# Binder variants against aminopyrimidine aminohydrolase

Target, bacterial aminopyrimidine aminohydrolase: MSFSESAWKAIEPIYKSILEHPFNQELAKGTLAKDRFQFYMKQDSLYLVDFARALAIAASRATNPDDLVLLLDFSKGTIIAERGLHEFYFDFYGIKLDVEKAPGCFTYTNFLISKATHGSYEESLAALLPCFWIYQEVGLHIHKSAGVQNPYQKWIDMYSGEEFQDVVKNAIDLTDRVAKDANNKQLQQMKEAFITSTRLEWMFWDSAYRMENWQPQ

Starting binder: MTAEEKDQKVIRETFLFMMFLRFYFMGAAVKARKDSGGGESFDEIDKKDIKKFREFVKDFKKKLNEILS

This is the structural model for those sequences.
């Protein structure tokens, strides 16, 4: 059993909770309040910058040049996407990114940076992997629930199969390759990081649903 | 569709577009590097990505405006 197979099996109950979360249920059903979604959009933009930073830090710790460049490609692609989303948010929604990270976003981004900086290389990859894999699975789930009669869905279907799966597959393959050289203690640390990151994904959606503020104010 | 139904369709499509952009550009960076054998300059890769991003945003905005019309 590969690391990724074992790790996914361990988080299946958490993944079920993610799919059942009111944010994702209401998004799929078409009942999610606009202000909760806009809160999510702003937090996602802040998250993506630090996710790209964590990828770049992890890249600096890679043991071979091909993995170094792969992680840098992921980091750069993340920033390009964030800039595109930021520009789109202003143009279409009139949204300004005039917010700070909510506690959910803050906790998640700091966890990723901490693992990328202070954890082992293999731990950092395991911490980063749910950001690829869980997010893809949720998107595919919501895509199924949205129906396929929309010409826009045809466009997403054309791109999502090839590009999404190649990226997530590359991230899984990298993590599994590195895990093959890990001892049992390192594998347990990787699994714990993967589980914690998956919980933080849930907390990110939960924070957006509650439009979470810092306490105390 | 009612105004509320149009708004909800726009929200769902935007969520999927956010995911699409994120993974598309990660994958595009990997593919461009592999296709060039590492020979393309970063400037050439950046220009292709900026052009493609603007095409996607343009097409997406058009689709959203059609939904809202």
């Amino acid at each position: 059993m590969s690391f990724s197979e074992s790790a996914w099996k361990a988080i299946e109950p958490i993944y079920k909770s993610i799919l059942e979360h009111p944010f994702n249920q209401e998004l799929a059903k078409g009942t999610l309040a606009k202000d909760r979604f806009q809160f999510y959009m702003k937090q996602d933009s802040l998250y993506l910058v630090d996710f790209a930073r964590a990828l770049a830090i992890a890249a600096s710790r890679a043991t071979n040049p091909d993995d170094l460049v792969l992680l840098l490609d992921f980091s750069k692609g993340t920033i390009i996407a964030e800039r595109g989303l930021h520009e789109f948010y202003f143009d279409f929604y009139g949204i300004k990114l005039d917010v700070e990270k909510a506690p959910g976003c803050f906790t998640y981004t700091n966890f990723l940076i901490s693992k990328a900086t202070h954890g082992s290389y293999e731990e950092s990859l395991a911490a980063l992997l749910p950001c690829f894999w869980i997010y893809q699975e949720v998107g595919l789930h919501i895509h199924k629930s949205a129906g396929v009669q929309n010409p826009y869905q045809k466009w997403i279907d054309m791109y999502s199969g090839e590009e999404f799966q190649d990226v997530v597959k590359n991230a899984i393959d990298l993590t599994d390759r590195v895990a093959k050289d890990a001892n049992n203690k390192q594998l347990q640390q990787m699994k714990e990081a993967f589980i914690t990151s998956t919980r933080l994904e849930w907390m990110f959606w939960d924070s957006a649903y509650r439009m979470e503020n810092w306490q105390p104010q | 569709m009612t105004a509320e139904e149009k708004d909800q369709k726009v929200i769902r499509e935007t969520f999927l577009f956010m995911m699409f952009l994120r993974f598309y550009f990660m994958g595009a960076a990997v593919k461009a590097r592999k296709d060039s054998g590492g020979g393309e300059s970063f400037d050439e890769i950046d220009k292709k990505d900026i052009k493609k991003f603007r095409e996607f945003v343009k097409d997406f905005k058009k689709k959203l405006n059609e939904i809202l019309s």

All structures and binding outcomes here are computed, not measured.

## 1. Asp49→Leu

Q: Asp49, in binder helix 2, rests against target Ile80. Is Asp49→Leu likely to make the binder stickier?

A: Yes, likely stickier, and this variant becomes the current lead. Leucine also meets Ile80, and probably suits that nonpolar neighbour better than a charged group does.

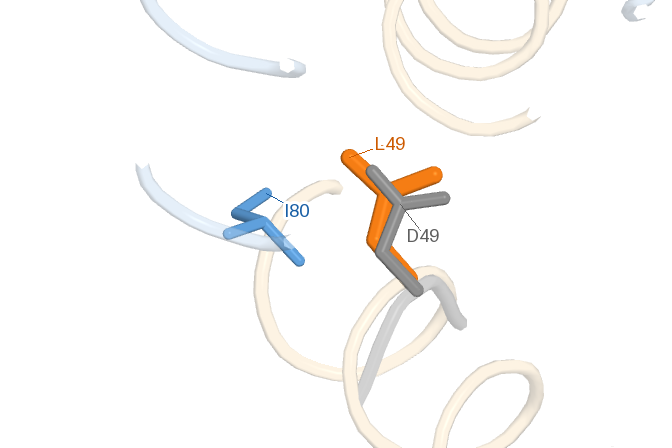
Asp49→Leu beside target Ile80, with the old side chain gray, the new one orange and the target blue. Here and below, any dashes link polar atoms that lie close in one sampled model; the discussion ignores those that don't recur across predictions.

## 2. Phe15→Ile and Ala29→Met

Q: In binder helix 1, Phe15 touches target Leu27, Phe37, Tyr40 and Ile142, and Ala29 touches target Asp73. Are Phe15→Ile and Ala29→Met likely to strengthen binding?

A: No, probably neutral; the lead stays. Isoleucine trades target Ile142 for target Phe23, and methionine adds target Lys76. Keeping position 15 hydrophobic may be enough.

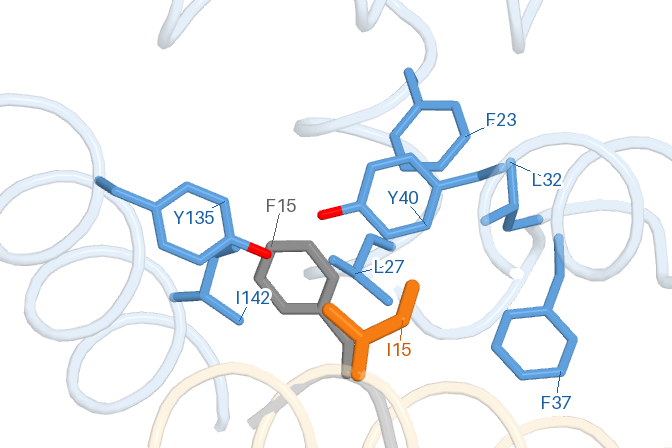
Phe15→Ile among target Phe23, Leu27, Phe37, Tyr40 and Ile142.

## 3. Arg12→Leu and Phe20→Lys

Q: In helix 1, Arg12 contacts target Leu27, Ala28, Ile142 and Ala146, while Phe20 meets target Tyr159 and Phe164. Might Arg12→Leu with Phe20→Lys bind more poorly?

A: Yes, poorer binding is expected, so both are dropped. Leucine touches target Ala146 and Tyr152, and lysine only target Met158. Lost aromatic packing may contribute, though neither swap is isolated.

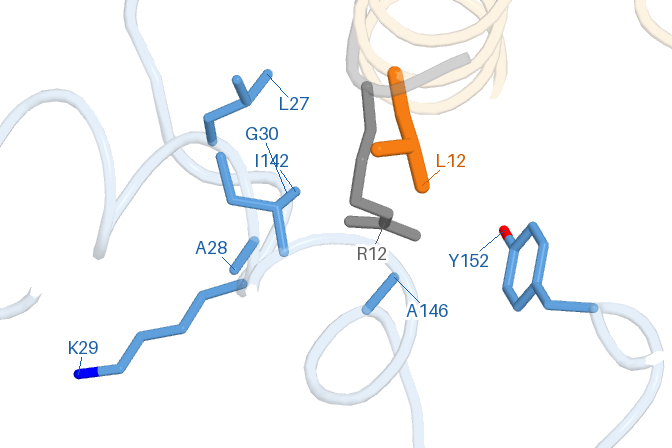
Arg12→Leu with target Leu27, Ala28, Ile142, Ala146 and Tyr152.

## 4. Asp46→Thr and Leu64→Val

Q: In helix 2, Asp46 forms a salt bridge with target Lys76, and Leu64 lies against target Phe88 and Phe92. Does Asp46→Thr with Leu64→Val retain, exceed or fall short of the current lead's predicted binding?

A: It exceeds it and becomes the lead. Threonine has no lasting target contact and valine keeps only Phe92. These losses do not explain the gain, although new contacts appear elsewhere, including binder Phe42 against Lys76.

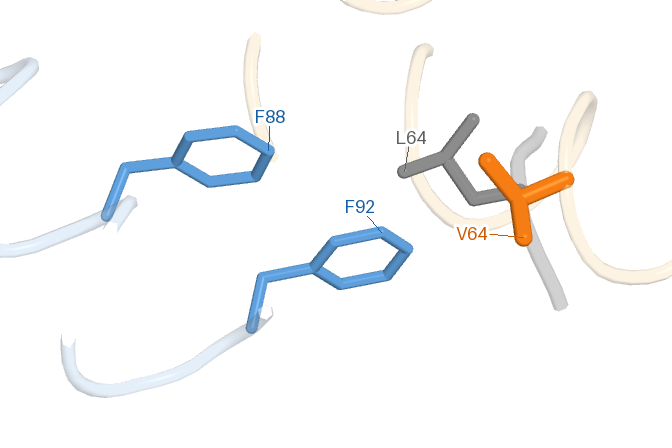
Leu64→Val beside target Phe88 and Phe92.

## 5. Ala28→Leu and Val64→Thr

Q: Binder Ala28, in helix 1, grazes target Glu163, and Val64 touches target Phe92. What verdict would you give Ala28→Leu with Val64→Thr?

A: Unfavourable; predicted binding goes down, and neither is kept. Leucine still only grazes Glu163, while threonine keeps Phe92 and hydrogen-bonds to target Tyr152. A hydroxyl in this oily patch may cost more than its bond returns.

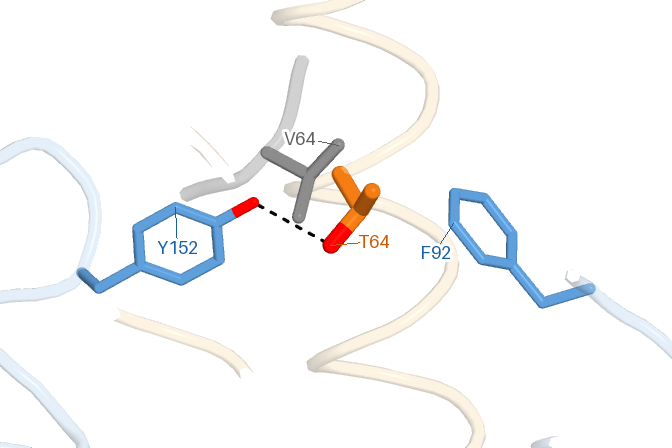
Val64→Thr with target Phe92 and Tyr152.

## 6. Phe20→Ala

Q: Binder Phe20 now sits against target Met158, Tyr159 and Phe164. Say we introduce Phe20→Ala. Gain, loss or no real change?

A: A predicted loss, so phenylalanine stays. Alanine reaches only Tyr159. This lone swap suggests that a large nonpolar side chain matters here, consistent with variant 3.

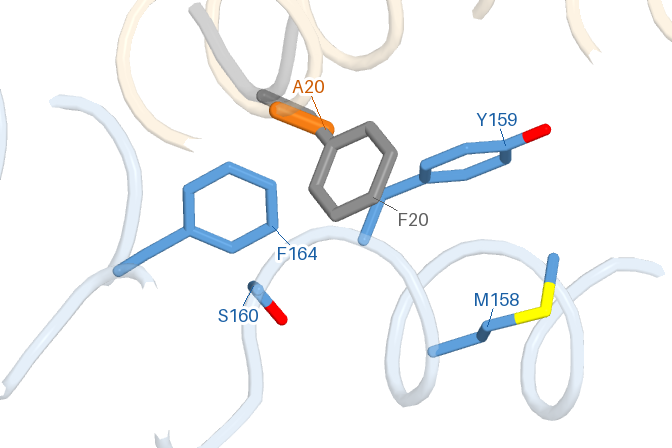
Phe20→Ala beside target Met158, Tyr159 and Phe164.

## 7. Phe53→Met and Val64→Leu

Q: In helix 2, Phe53 touches target Gly84, and Val64 touches target Phe92. Are Phe53→Met and Val64→Leu likely to make the binder stickier?

A: Yes, likely far stickier, and both enter the current lead. Methionine spans target Ile80, Arg83 and Gly84, while the restored leucine regains target Phe88. A flexible chain may follow this target helix better than a rigid ring, but neither swap can take sole credit.

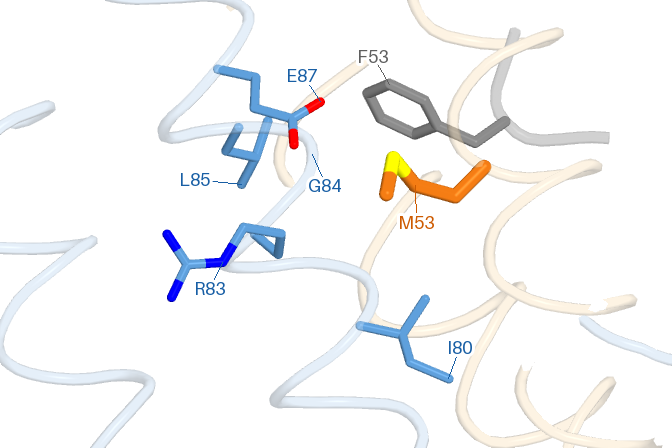
Phe53→Met against target Ile80, Arg83 and Gly84.

## 8. Leu16→Val and Met26→Glu

Q: In helix 1, Leu16 meets target Ile142 and His143, and Met26 nestles among target Phe51, Phe74, Phe132 and Val167. Are Leu16→Val and Met26→Glu likely to strengthen binding?

A: No, they probably weaken it and are discarded. Valine touches target His143, Pro151 and Tyr152. Glutamate hydrogen-bonds to target Thr78 but loses Phe51 and Phe132. Placing a charge in a hydrophobic pocket is a plausible cause.

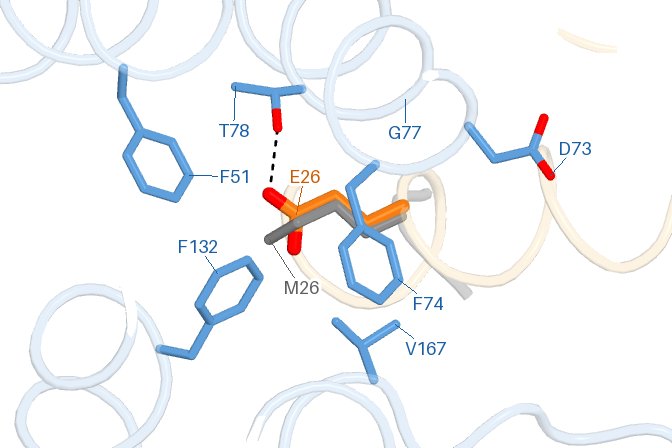
Met26→Glu among target Phe51, Phe74, Thr78, Phe132 and Val167.

## 9. Thr14→Phe and Phe23→Met

Q: In helix 1, Thr14 contacts target Phe37 and Phe88, and binder Phe23 contacts target Phe132, Tyr135, Gln136 and Phe164. Might Thr14→Phe with Phe23→Met bind more poorly?

A: Yes, poorer binding is expected; the lead stands. The new phenylalanine adds target Met41, but methionine loses Tyr135 and Gln136. Position 23 may need its ring, or position 14 may be crowded.

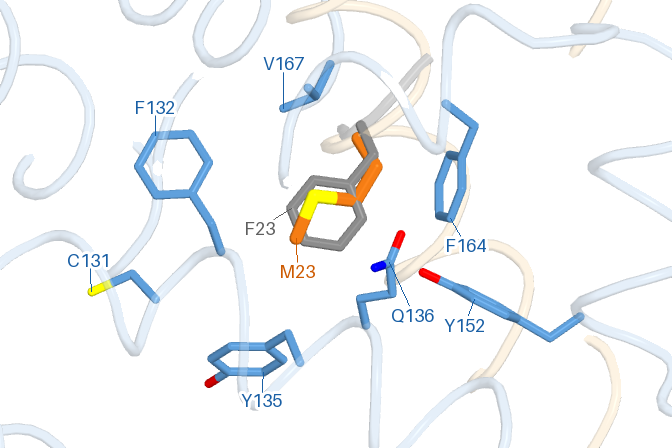
Phe23→Met among target Phe132, Tyr135, Gln136 and Phe164.

## 10. Leu16→Thr and Phe56→Trp

Q: Leu16 touches target Ile142 and His143; Phe56, in helix 2, has no consistent target partner. Does Leu16→Thr with Phe56→Trp retain, exceed or fall short of the lead's predicted binding?

A: It retains it and is not adopted. Threonine meets target His143 and Trp155, and tryptophan reaches target Lys154 and Met158. The new contacts may offset losing Ile142.

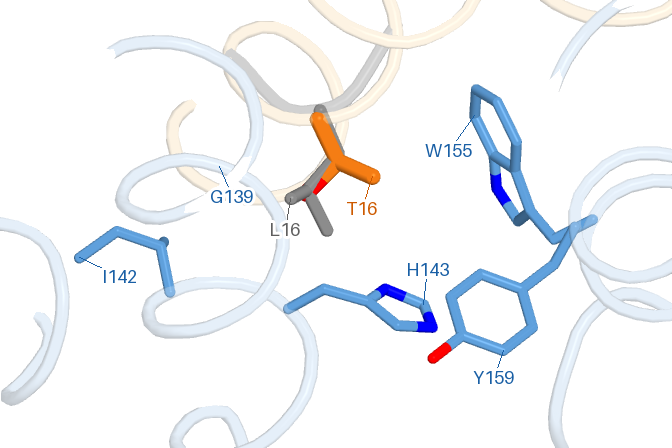
Leu16→Thr near target Ile142, His143 and Trp155.

## 11. Ala29→Val and Thr46→Asp

Q: Ala29 touches target Asp73, and Thr46 now hydrogen-bonds to target Lys76. What verdict would you give Ala29→Val with Thr46→Asp?

A: Neutral; predicted binding is flat and the lead stays. Valine adds contact with Lys76, and aspartate restores the salt bridge. That lysine seems to accept either polar partner.

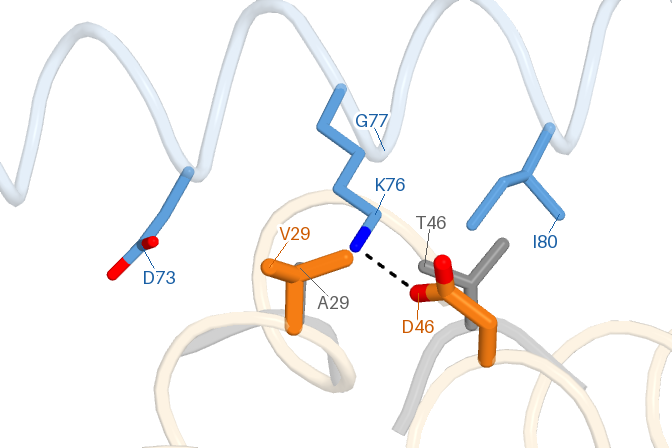
Ala29→Val and Thr46→Asp beside target Asp73 and Lys76.

## 12. Gln8→His and Lys63→Gln

Q: Gln8, in helix 1, hydrogen-bonds to the target backbone at Thr31 and Leu32; Lys63, in helix 2, touches target Tyr152. Say we introduce Gln8→His and Lys63→Gln. Gain, loss or no real change?

A: No real change is predicted, and neither is kept. Histidine bonds to the backbone of target Gly30 instead, and glutamine keeps Tyr152, so each apparently fills its predecessor's role.

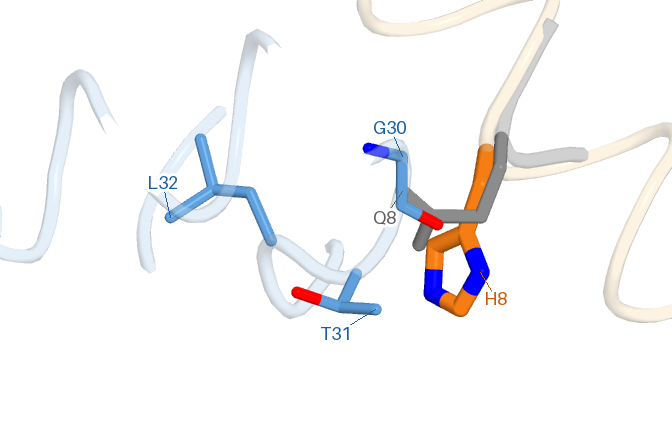
Gln8→His beside target Gly30, Thr31 and Leu32.

## 13. Glu13→Ser and Asp59→Glu

Q: Neither Glu13 in helix 1 nor Asp59 in helix 2 reliably touches the target. Are Glu13→Ser and Asp59→Glu likely to make the binder stickier?

A: No, likely unchanged; the lead remains. Serine meets target Tyr152 and glutamate meets target Trp155, contacts perhaps too peripheral to matter.

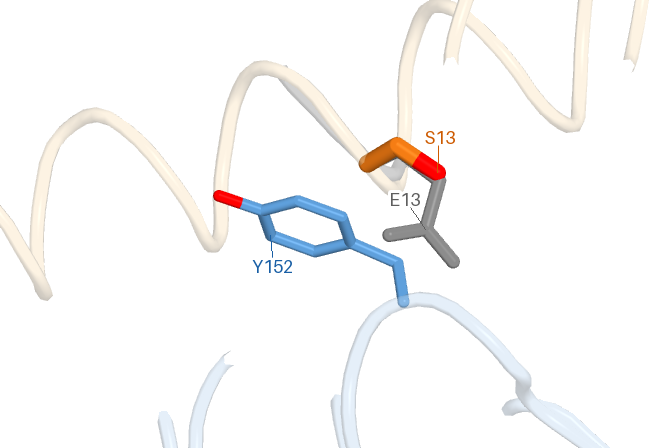
Glu13→Ser beside target Tyr152.

## 14. Arg12→Ala and Phe56→Met

Q: Arg12 hydrogen-bonds to the backbone of target Ala28 and touches target Ile142 and Ala146; binder Phe56 lacks a stable target contact. Are Arg12→Ala and Phe56→Met likely to strengthen binding?

A: No, probably neutral, and neither is adopted. Alanine just brushes target Leu27 and Val148, and methionine finds no lasting partner. Arginine seems dispensable, which points further to Phe20→Lys as the cost in variant 3.

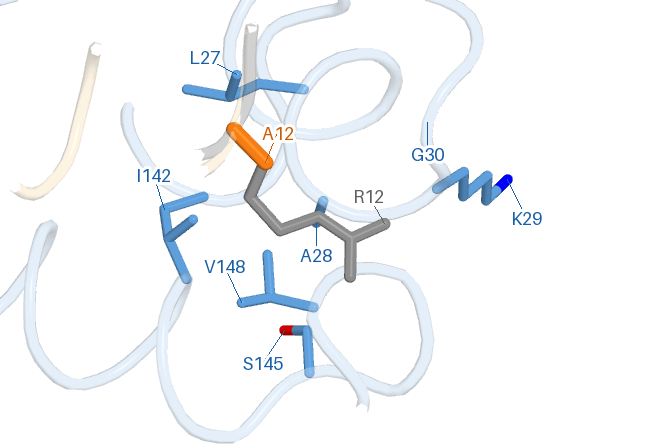
Arg12→Ala near target Leu27, Ala28, Ile142 and Val148.

## 15. Arg33→Phe

Q: Arg33, in helix 1, touches target Val69 and forms a salt bridge with target Asp73. Might Arg33→Phe bind more poorly?

A: No, similar binding is expected; the lead holds. Phenylalanine keeps only Val69. The salt bridge may be worth little, as is common where water competes.

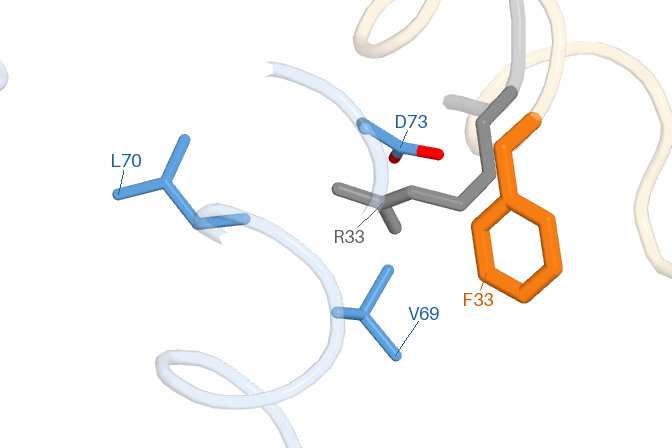
Arg33→Phe beside target Val69, Leu70 and Asp73.

## 16. Leu16→Ile and Asp59→Glu

Q: Leu16 rests on target Ile142 and His143, while binder Asp59 has no regular target partner. Does Leu16→Ile with Asp59→Glu retain, exceed or fall short of the lead's predicted binding?

A: It retains it without replacing the lead. Isoleucine keeps His143, and glutamate touches target Lys154. Both swaps preserve side-chain chemistry, which probably limits their effect.

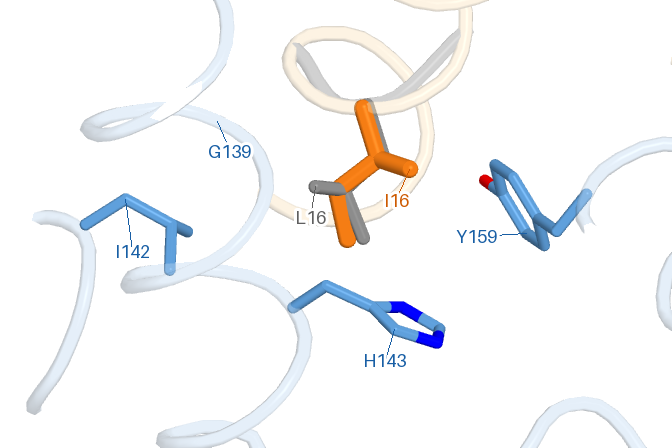
Leu16→Ile near target Ile142 and His143.

## 17. Asp7→Glu

Q: Asp7, in helix 1, scarcely reaches target Lys34. What verdict would you give Asp7→Glu?

A: Neutral; predicted binding is flat, so aspartate stays. The longer glutamate forms a salt bridge with Lys34, but pairing charges at the interface edge seems to add little.

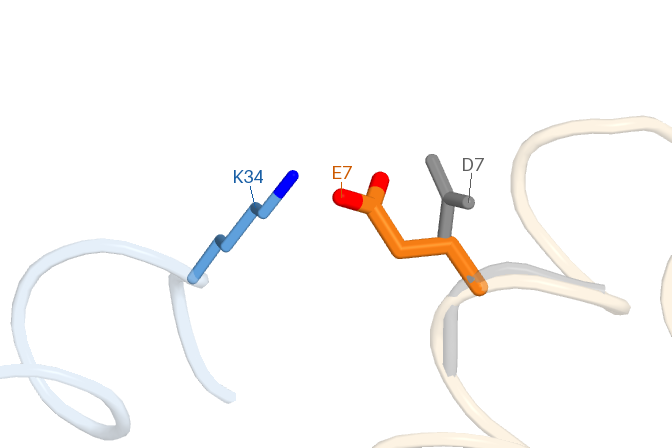
Asp7→Glu beside target Lys34.

## What the predictions favour

The best design is variant 7, which carries Asp46→Thr, Asp49→Leu and Phe53→Met, with position 64 back to leucine. It is predicted to bind far better than the start, and its interface is modelled with confidence.

Final binder: MTAEEKDQKVIRETFLFMMFLRFYFMGAAVKARKDSGGGESFDEITKKLIKKMREFVKDFKKKLNEILS

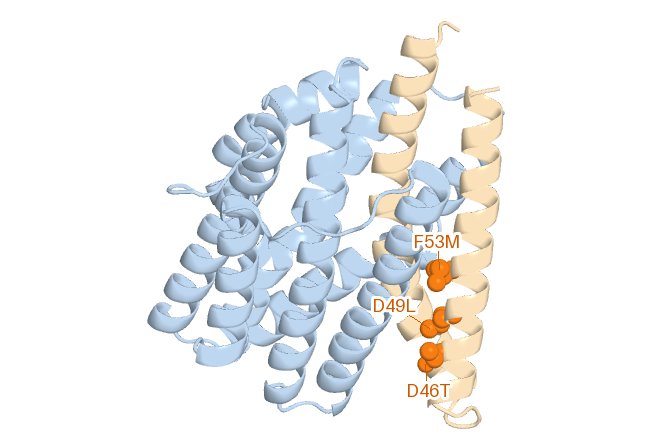
The final complex, with the target pale blue, the binder pale orange and side chains that differ from the start as orange spheres.

The predictions favour a binder held mainly by hydrophobic packing. On binder helix 1, that means an aromatic ring at position 20 and, judging from paired swaps, a ring at 23, methionine at 26 and a nonpolar residue at 15. On helix 2, they favour leucine at 49 against target Ile80, plus the combination of methionine at 53 and leucine at 64, which extends the packing to target Phe88 and Phe92.

Binder positions 7, 8, 12, 33 and 46 appear tolerant, and adding or removing a salt bridge at the edge changes predicted binding little. The swaps to avoid are those that shrink Phe20 or return a charge to 49 and, less certainly, those that put charge at 20 or 26, remove the ring at 23 or make 64 polar.